# Shaping a nanobody against a sulfur carrier protein

The target is the sulfur carrier subunit of molybdopterin synthase from Rhodospirillales.

Target sequence: MKVRVKLLSPAGDMPKGFDPFGEAEKDLATGATVADVIAQIELPKEESYTSLVNGQPVTPDDRAGHTLSDGDEITLLPAIQGG

Starting nanobody: QVQLQESGGGLVQAGGSLRLSCAASGSVTNVILDTWYRQAPGKQREWVATMIFRETKFYASSVEGRFTLSRDNAKNTVYLQMNSLKPEDTAVYYCNLETYRRDYWGQGTQVTVSS

Backbone model:
């Protein structure tokens, strides 16, 4: 199963496996979840993230239960806490 | 202090149109997402549409082609244009605005589509 990942507005260096535009294709086992995709991306554990599947927001609590389909587009936004 | 207010709901016959507004009172900066949800009585809340960085738009399959997001930055308002309405669209519609600091919810506006 293949999904596309788009990382928008990264706060630091692009994670391994992403092109300069913040896009990557990930191979997943059938039945994989949003949490599984995020675990494959070596993002800093200390950052919070906003995630969407095909534009639908998926909260952190829902990620382990959100099953992906072939061709899904996952958008990740690192959250920046101000002041 | 920021407050969101939905407006534009009401009673409409099937095939009709409504435009919902989500207006923010106060200063809102660094908006990431503008999202519309809806909830019919006895059902779970359903995602309707999302705008990312007030540019990129996505729609649930049940409304795509019939609903359109837009914005007026001068009025700090996001709109949901709902065309070709069906009885199945009957729900309370909520807007959610997420910034880098926190998210905000409106109180909801009722949309009722009669056959």
């Amino acid at each position: 199963m293949k999904v596309r990942v788009k990382l928008l507005s990264p706060a630091g260096d692009m994670p391994k496996g992403f092109d300069p535009f913040g896009e990557a294709e990930k191979d997943l086992a059938t039945g994989a979840t949003v949490a599984d995709v995020i675990a494959q991306i070596e993002l800093p554990k200390e950052e919070s993230y906003t995630s969407l599947v095909n534009g639908q927001p998926v909260t952190p609590d829902d990620r382990a239960g959100h099953t992906l389909s072939d061709g899904d587009e996952i958008t990740l936004l690192p959250a920046i806490q101000g002041g | 202090q920021v407050q969101l207010q939905e407006s534009g709901g009401g009673l409409v016959q099937a095939g009709g149109s409504l435009r919902l507004s989500c207006a923010a009172s106060g200063s809102v900066t660094n908006v990431i997402l503008d999202t519309w949800y809806r909830q019919a009585p006895g059902k779970q809340r359903e995602w309707v549409a999302t705008m990312i960085f007030r540019e990129t738009k996505f729609y649930a399959s049940s409304v795509e082609g019939r609903f359109t997001l837009s914005r007026d930055n001068a009025k700090n308002t996001v709109y949901l244009q709902m065309n070709s309405l069906k009885p199945e669209d009957t729900a309370v519609y909520y807007c959610n605005l997420e910034t880098y600091r926190r998210d905000y919810w409106g109180q909801g506006t009722q949309v009722t589509v009669s056959s």

The site spans target strand residues, including L8, T50, L52 and L77, and loops, including N54 to P57 and the tail around I80. Numbering is sequential along each chain and follows no antibody scheme. All structures and binding effects here are computed, not measured.

Each variant is built on and compared with the baseline, the best design so far.

## CDR1 and CDR2 against the strands

Problem: Binder I32 only grazes target L77. After I32D, is the nanobody predicted to bind more or less avidly?

Solution: Less avidly, it seems, so the baseline stays. No reliable complex emerges; a charge may be costly beside a leucine.

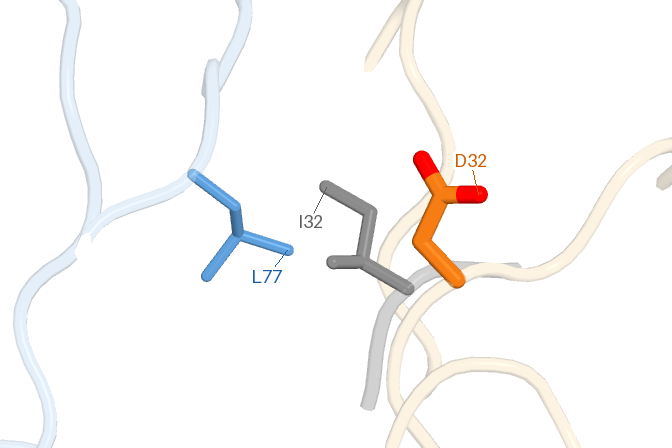
I32D beside target L77, with the old side chain gray, the new one orange and target residues blue. These views use one predicted model apiece and draw its polar contacts as dashes; the discussion ignores those that don't recur across predictions.

Problem: Binder T35 rests on target P57, binder T50 hydrogen-bonds to the target G55 backbone, and binder F53 meets target L77. In your view, do T35Y, T50D and F53Y make the modelled binder stick better?

Solution: No, predicted binding is worse, and all are dropped. The binder cannot be placed with confidence, and the blame cannot be divided.

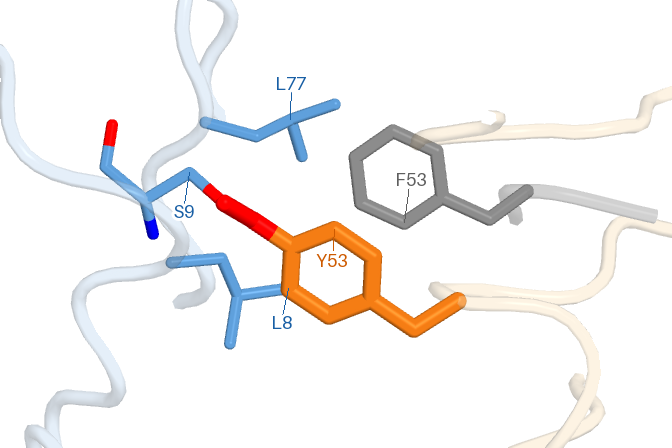
F53Y with target L8, S9 and L77.

Problem: Binder L33 nestles against target T50, L52 and P57. Is the L33I variant expected to bind worse than the baseline?

Solution: Yes, it is predicted to be worse, so L33 stays. There is no dependable structure, but branching nearer the backbone may spoil the fit.

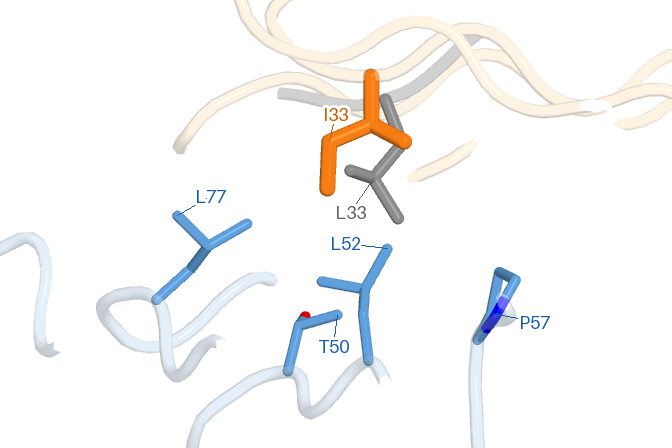
L33I with target T50, L52, P57 and L77.

## CDR2 across the loop and strands

Problem: Binder F58 lies against target G55, while binder D103 has no lasting target contact. Do F58H and D103Q weaken or strengthen predicted binding?

Solution: They strengthen it, and both enter the baseline. H58 still meets target G55, and Q103 forms no stable contact. A polar ring may suit the loop backbone, though neither change is tested alone.

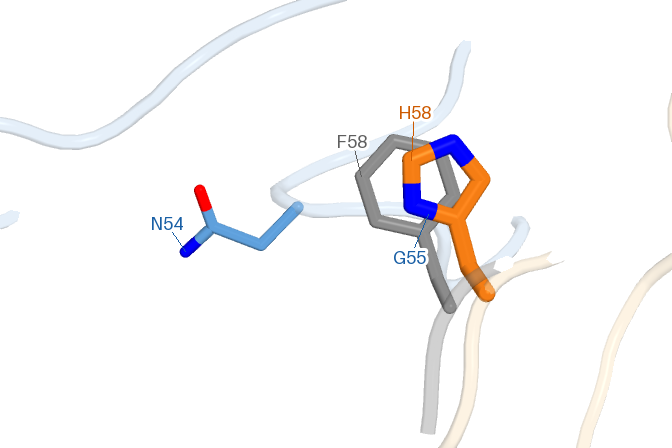
F58H with target N54 and G55.

Problem: In this baseline, binder F53 touches target L8, S9 and L77. After F53L, does the modelled nanobody bind more or less avidly?

Solution: More avidly, the prediction suggests, and L53 is carried forward. It keeps target L8 and L77 but leaves S9. A smaller, aliphatic side chain may nest better between these leucines.

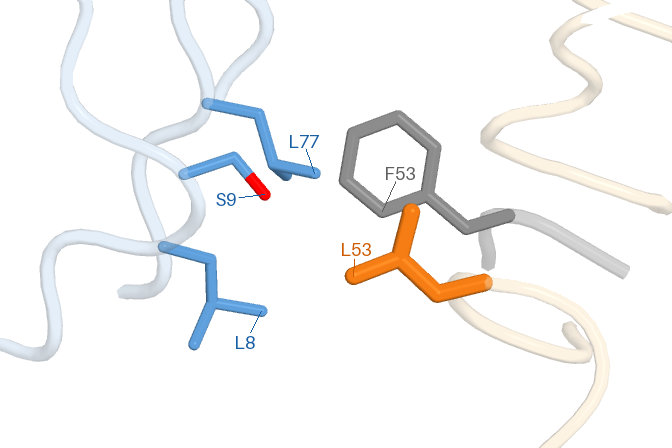
F53L with target L8, S9 and L77.

Problem: Binder H58 now rests against target N54 and G55. Would you expect H58Y to make the binder stick better?

Solution: No, predicted binding stays roughly where it was, and H58 remains. Tyrosine keeps those contacts and hydrogen-bonds to target E73. That bond may only repay the cost of displacing water.

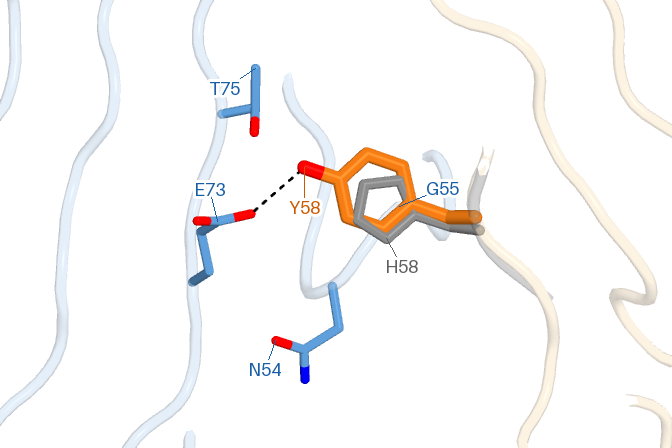
H58Y with target N54, G55, E73 and T75.

Problem: Binder I52 meets target L52, binder L53 meets target L8 and L77, and binder Y100 meets target I80. Is the variant with I52F, L53Y and Y100H predicted to bind worse than the baseline?

Solution: Yes, far worse, and it is set aside. No trustworthy arrangement is found. Larger rings may crowd the target's leucines, although Y100H could contribute.

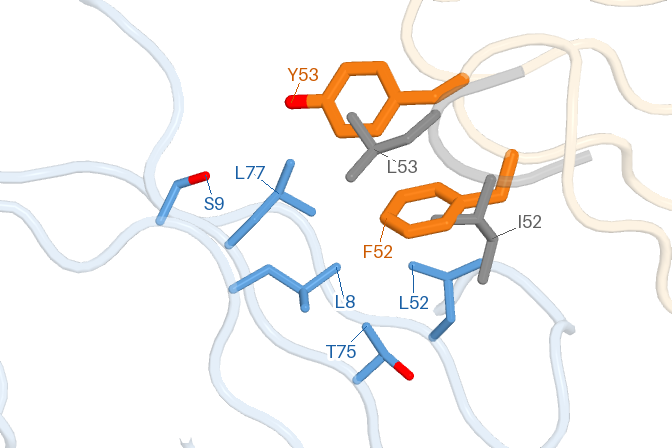
I52F and L53Y with target L8, S9, L52, T75 and L77.

## Around the target's G55 loop and tail

Problem: Binder H58 contacts target N54 and G55. Does H58N weaken or strengthen computed binding?

Solution: It weakens it, so H58 stays. N58 keeps target G55 but loses N54. Binder T50 also loses its hydrogen bond to the target G55 backbone and gains contact with target P57, suggesting that the smaller side chain lets CDR2 shift.

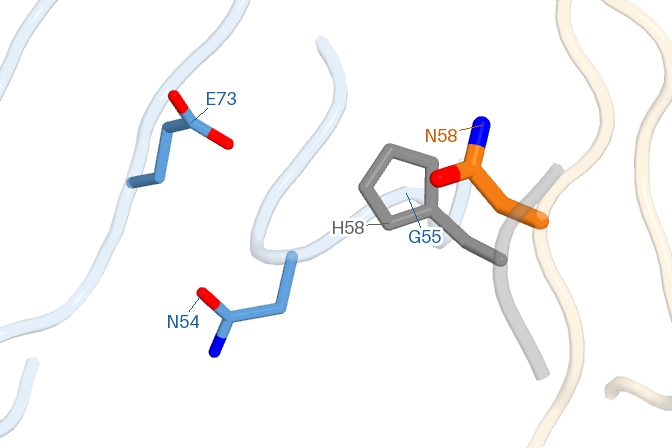
H58N with target N54, G55 and E73.

Problem: Binder Y100 leans on target I80. After Y100S, is binding predicted to be more or less avid?

Solution: Apparently neither; it looks unchanged, and the baseline stands. Serine still touches target I80 and adds a hydrogen bond to its backbone, so the ring seems dispensable.

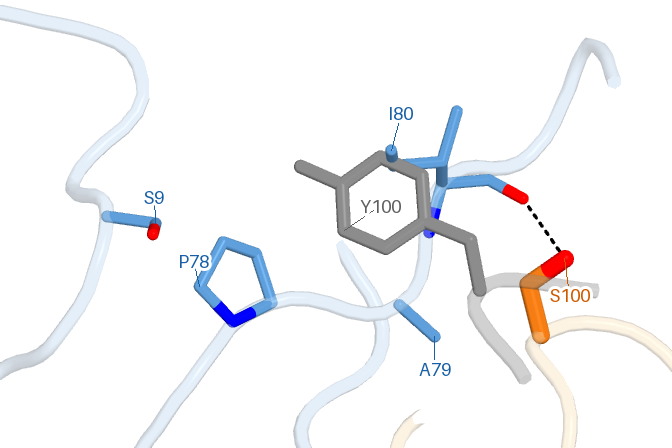
Y100S with target S9, P78, A79 and I80.

Problem: H58M replaces the binder's ring beside target N54 and G55 with a flexible chain. Do you expect it to make the binder stick better?

Solution: No, predicted binding is far worse, and H58 is retained. The complex becomes uncertain. Methionine may be too nonpolar and mobile for this loop.

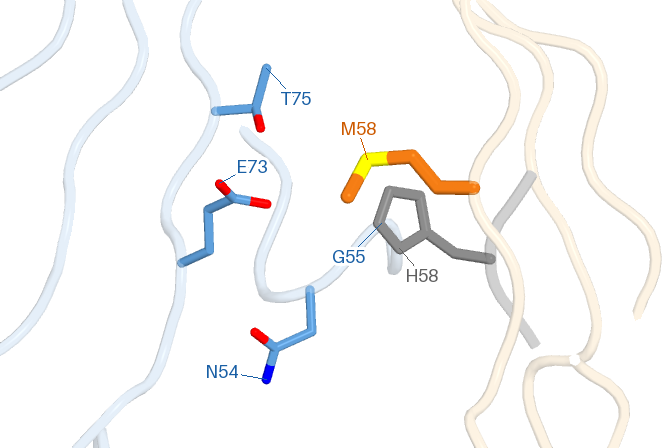
H58M with target N54, G55, E73 and T75.

Problem: H58K puts a positive charge where binder H58 meets target N54 and G55. Is this variant expected to bind worse than the baseline?

Solution: Yes, it is computed to be worse and is dropped. Lysine touches target G55 but not N54, perhaps because a slender chain covers the loop less well than a ring.

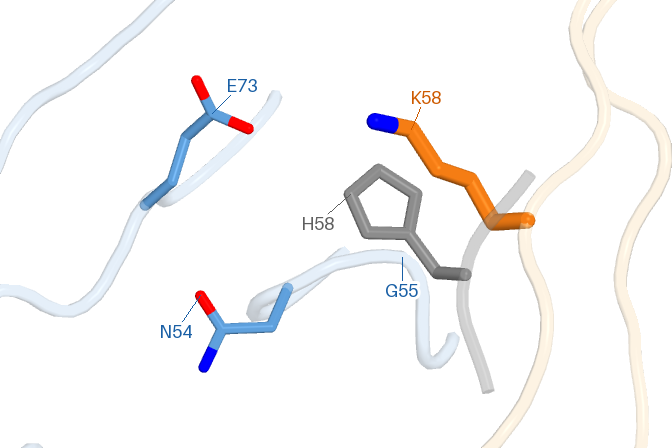
H58K with target N54, G55 and E73.

Problem: Binder T35 touches target P57, and binder E98 both touches and hydrogen-bonds to target T50. Do T35W and E98L weaken or strengthen predicted binding?

Solution: They weaken it greatly, and neither is kept. No reliable placement results. Tryptophan may be too bulky beside the proline, but its effect cannot be separated from that of E98L.

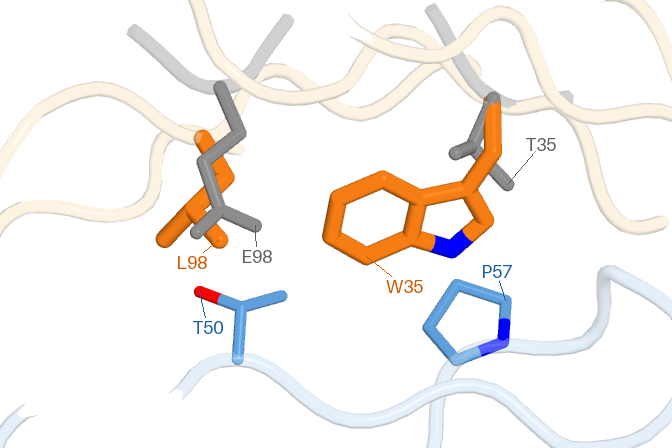
E98L and T35W with target T50 and P57.

Problem: Binder H58 offers a polar ring to target N54 and G55. After H58L, does the modelled nanobody bind more or less avidly?

Solution: Far less avidly, by prediction, so histidine stays. The binding geometry is unresolved. Like methionine, leucine lacks both the flat face and the polar groups that this loop appears to prefer.

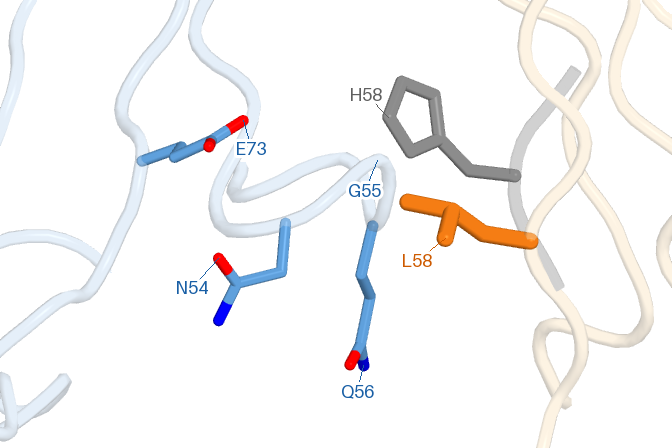
H58L with target N54, G55, Q56 and E73.

## CDR3, CDR1 and their neighbours

Problem: Binder Y100 lies against target I80, and binder R101 just brushes target Q81. In your view, do Y100L and R101L make the modelled binder stick better?

Solution: No, predicted binding stays about level, and the baseline holds. L100 contacts target A79 and I80, while L101 only skims target I80. Leucines seem to offer no net advantage along this tail.

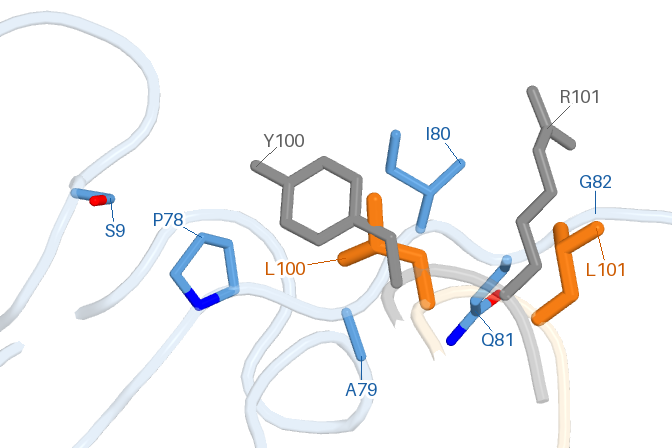
Y100L and R101L with target S9 and P78 through G82.

Problem: Binder T29 has no persistent target contact, binder H58 meets target N54 and G55, and binder R101 grazes target Q81. Is the variant with T29S, H58K and R101G predicted to bind worse than the baseline?

Solution: No, it is about equivalent, and the baseline is unchanged. K58 touches target G55 and forms a salt bridge with target E73. Binder I32 gains contact with target A79, which G101 brushes. Since H58K alone is unfavorable, the accompanying changes may compensate by letting the loops settle differently.

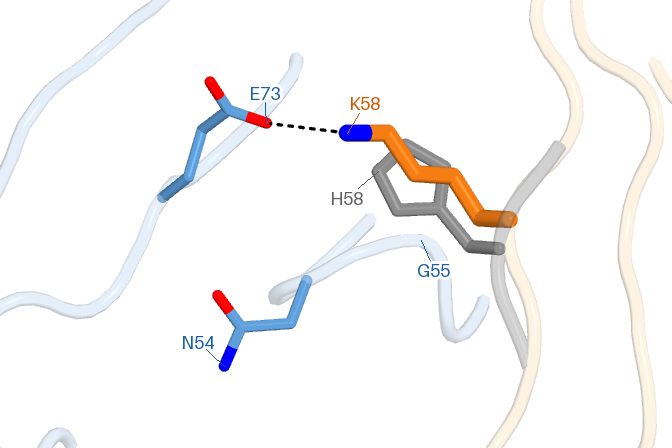
H58K with target N54, G55 and E73.

Problem: Binder L33 sits against target T50, L52 and P57, binder H58 against target N54 and G55, and binder Y100 against target I80. Do L33Y, H58Q and Y100V weaken or strengthen computed binding?

Solution: They weaken it sharply and are discarded. No credible complex is obtained. Crowding at binder position 33 and loss of the ring at 58 are plausible causes, but neither is isolated.

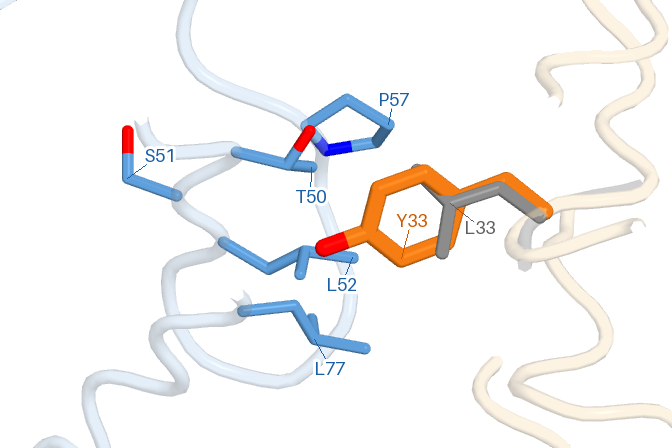
L33Y, with the variant laid onto the earlier design's pose, beside target T50, S51, L52, P57 and L77.

Problem: Binder I32 lightly touches target T50 and L77, binder E98 contacts and hydrogen-bonds to target T50, and binder Y100 meets target I80. After I32Y, E98T and Y100R, is the nanobody predicted to bind more or less avidly?

Solution: Far more avidly, it seems, and all three changes are kept. Y32 lies against target L77 and P78 and hydrogen-bonds to the P78 backbone. R100 rests on target I80, with a hydrogen bond joining their backbones, while T98 only grazes target T50. The new contacts may outweigh the lost glutamate bond, though no single change can take the credit.

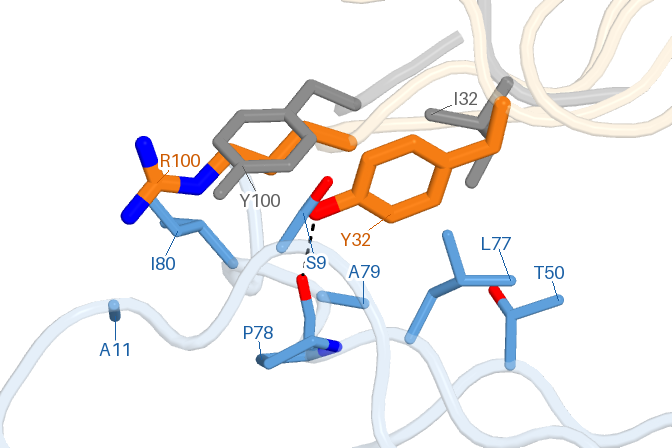
Y100R and I32Y with target S9, A11, T50 and L77 through I80.

## The whole interface

The best design overall carries I32Y, F53L, F58H, E98T, Y100R and D103Q. It is predicted to bind far better than the start, with a confidently modelled interface.

Final sequence: QVQLQESGGGLVQAGGSLRLSCAASGSVTNVYLDTWYRQAPGKQREWVATMILRETKHYASSVEGRFTLSRDNAKNTVYLQMNSLKPEDTAVYYCNLTTRRRQYWGQGTQVTVSS

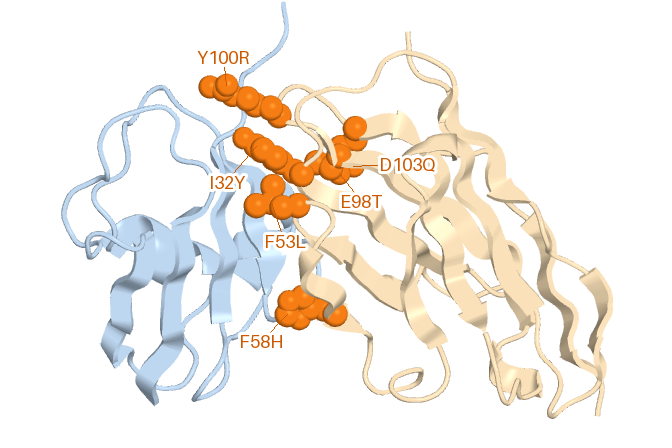
The final complex, with the target pale blue, the binder pale orange and side chains that differ from the start as orange spheres.

The predictions favor a compact aliphatic center: binder L33 and I52 against target L52, and binder L53 against target L8 and L77. At the target loop, binder T35 meets P57, binder W47 spans G55 to P57, and binder T50 hydrogen-bonds to the G55 backbone. Binder position 58 does best with a ring bearing a polar group, either histidine or tyrosine.

Toward the tail, the favored combination is binder Y32, T98 and R100, with hydrogen bonds to the target backbone at P78 and I80. Binder position 100 tolerates varied side chains, and an added hydrogen bond alone does not guarantee a predicted gain.

In the binder, the predictions argue against aspartate at 32, isoleucine at 33, and asparagine or lysine alone at 58, where leucine and methionine fare worse still. Larger aromatic replacements at 33, 35, 52 and 53 also look best avoided, though most of that evidence comes from combined changes.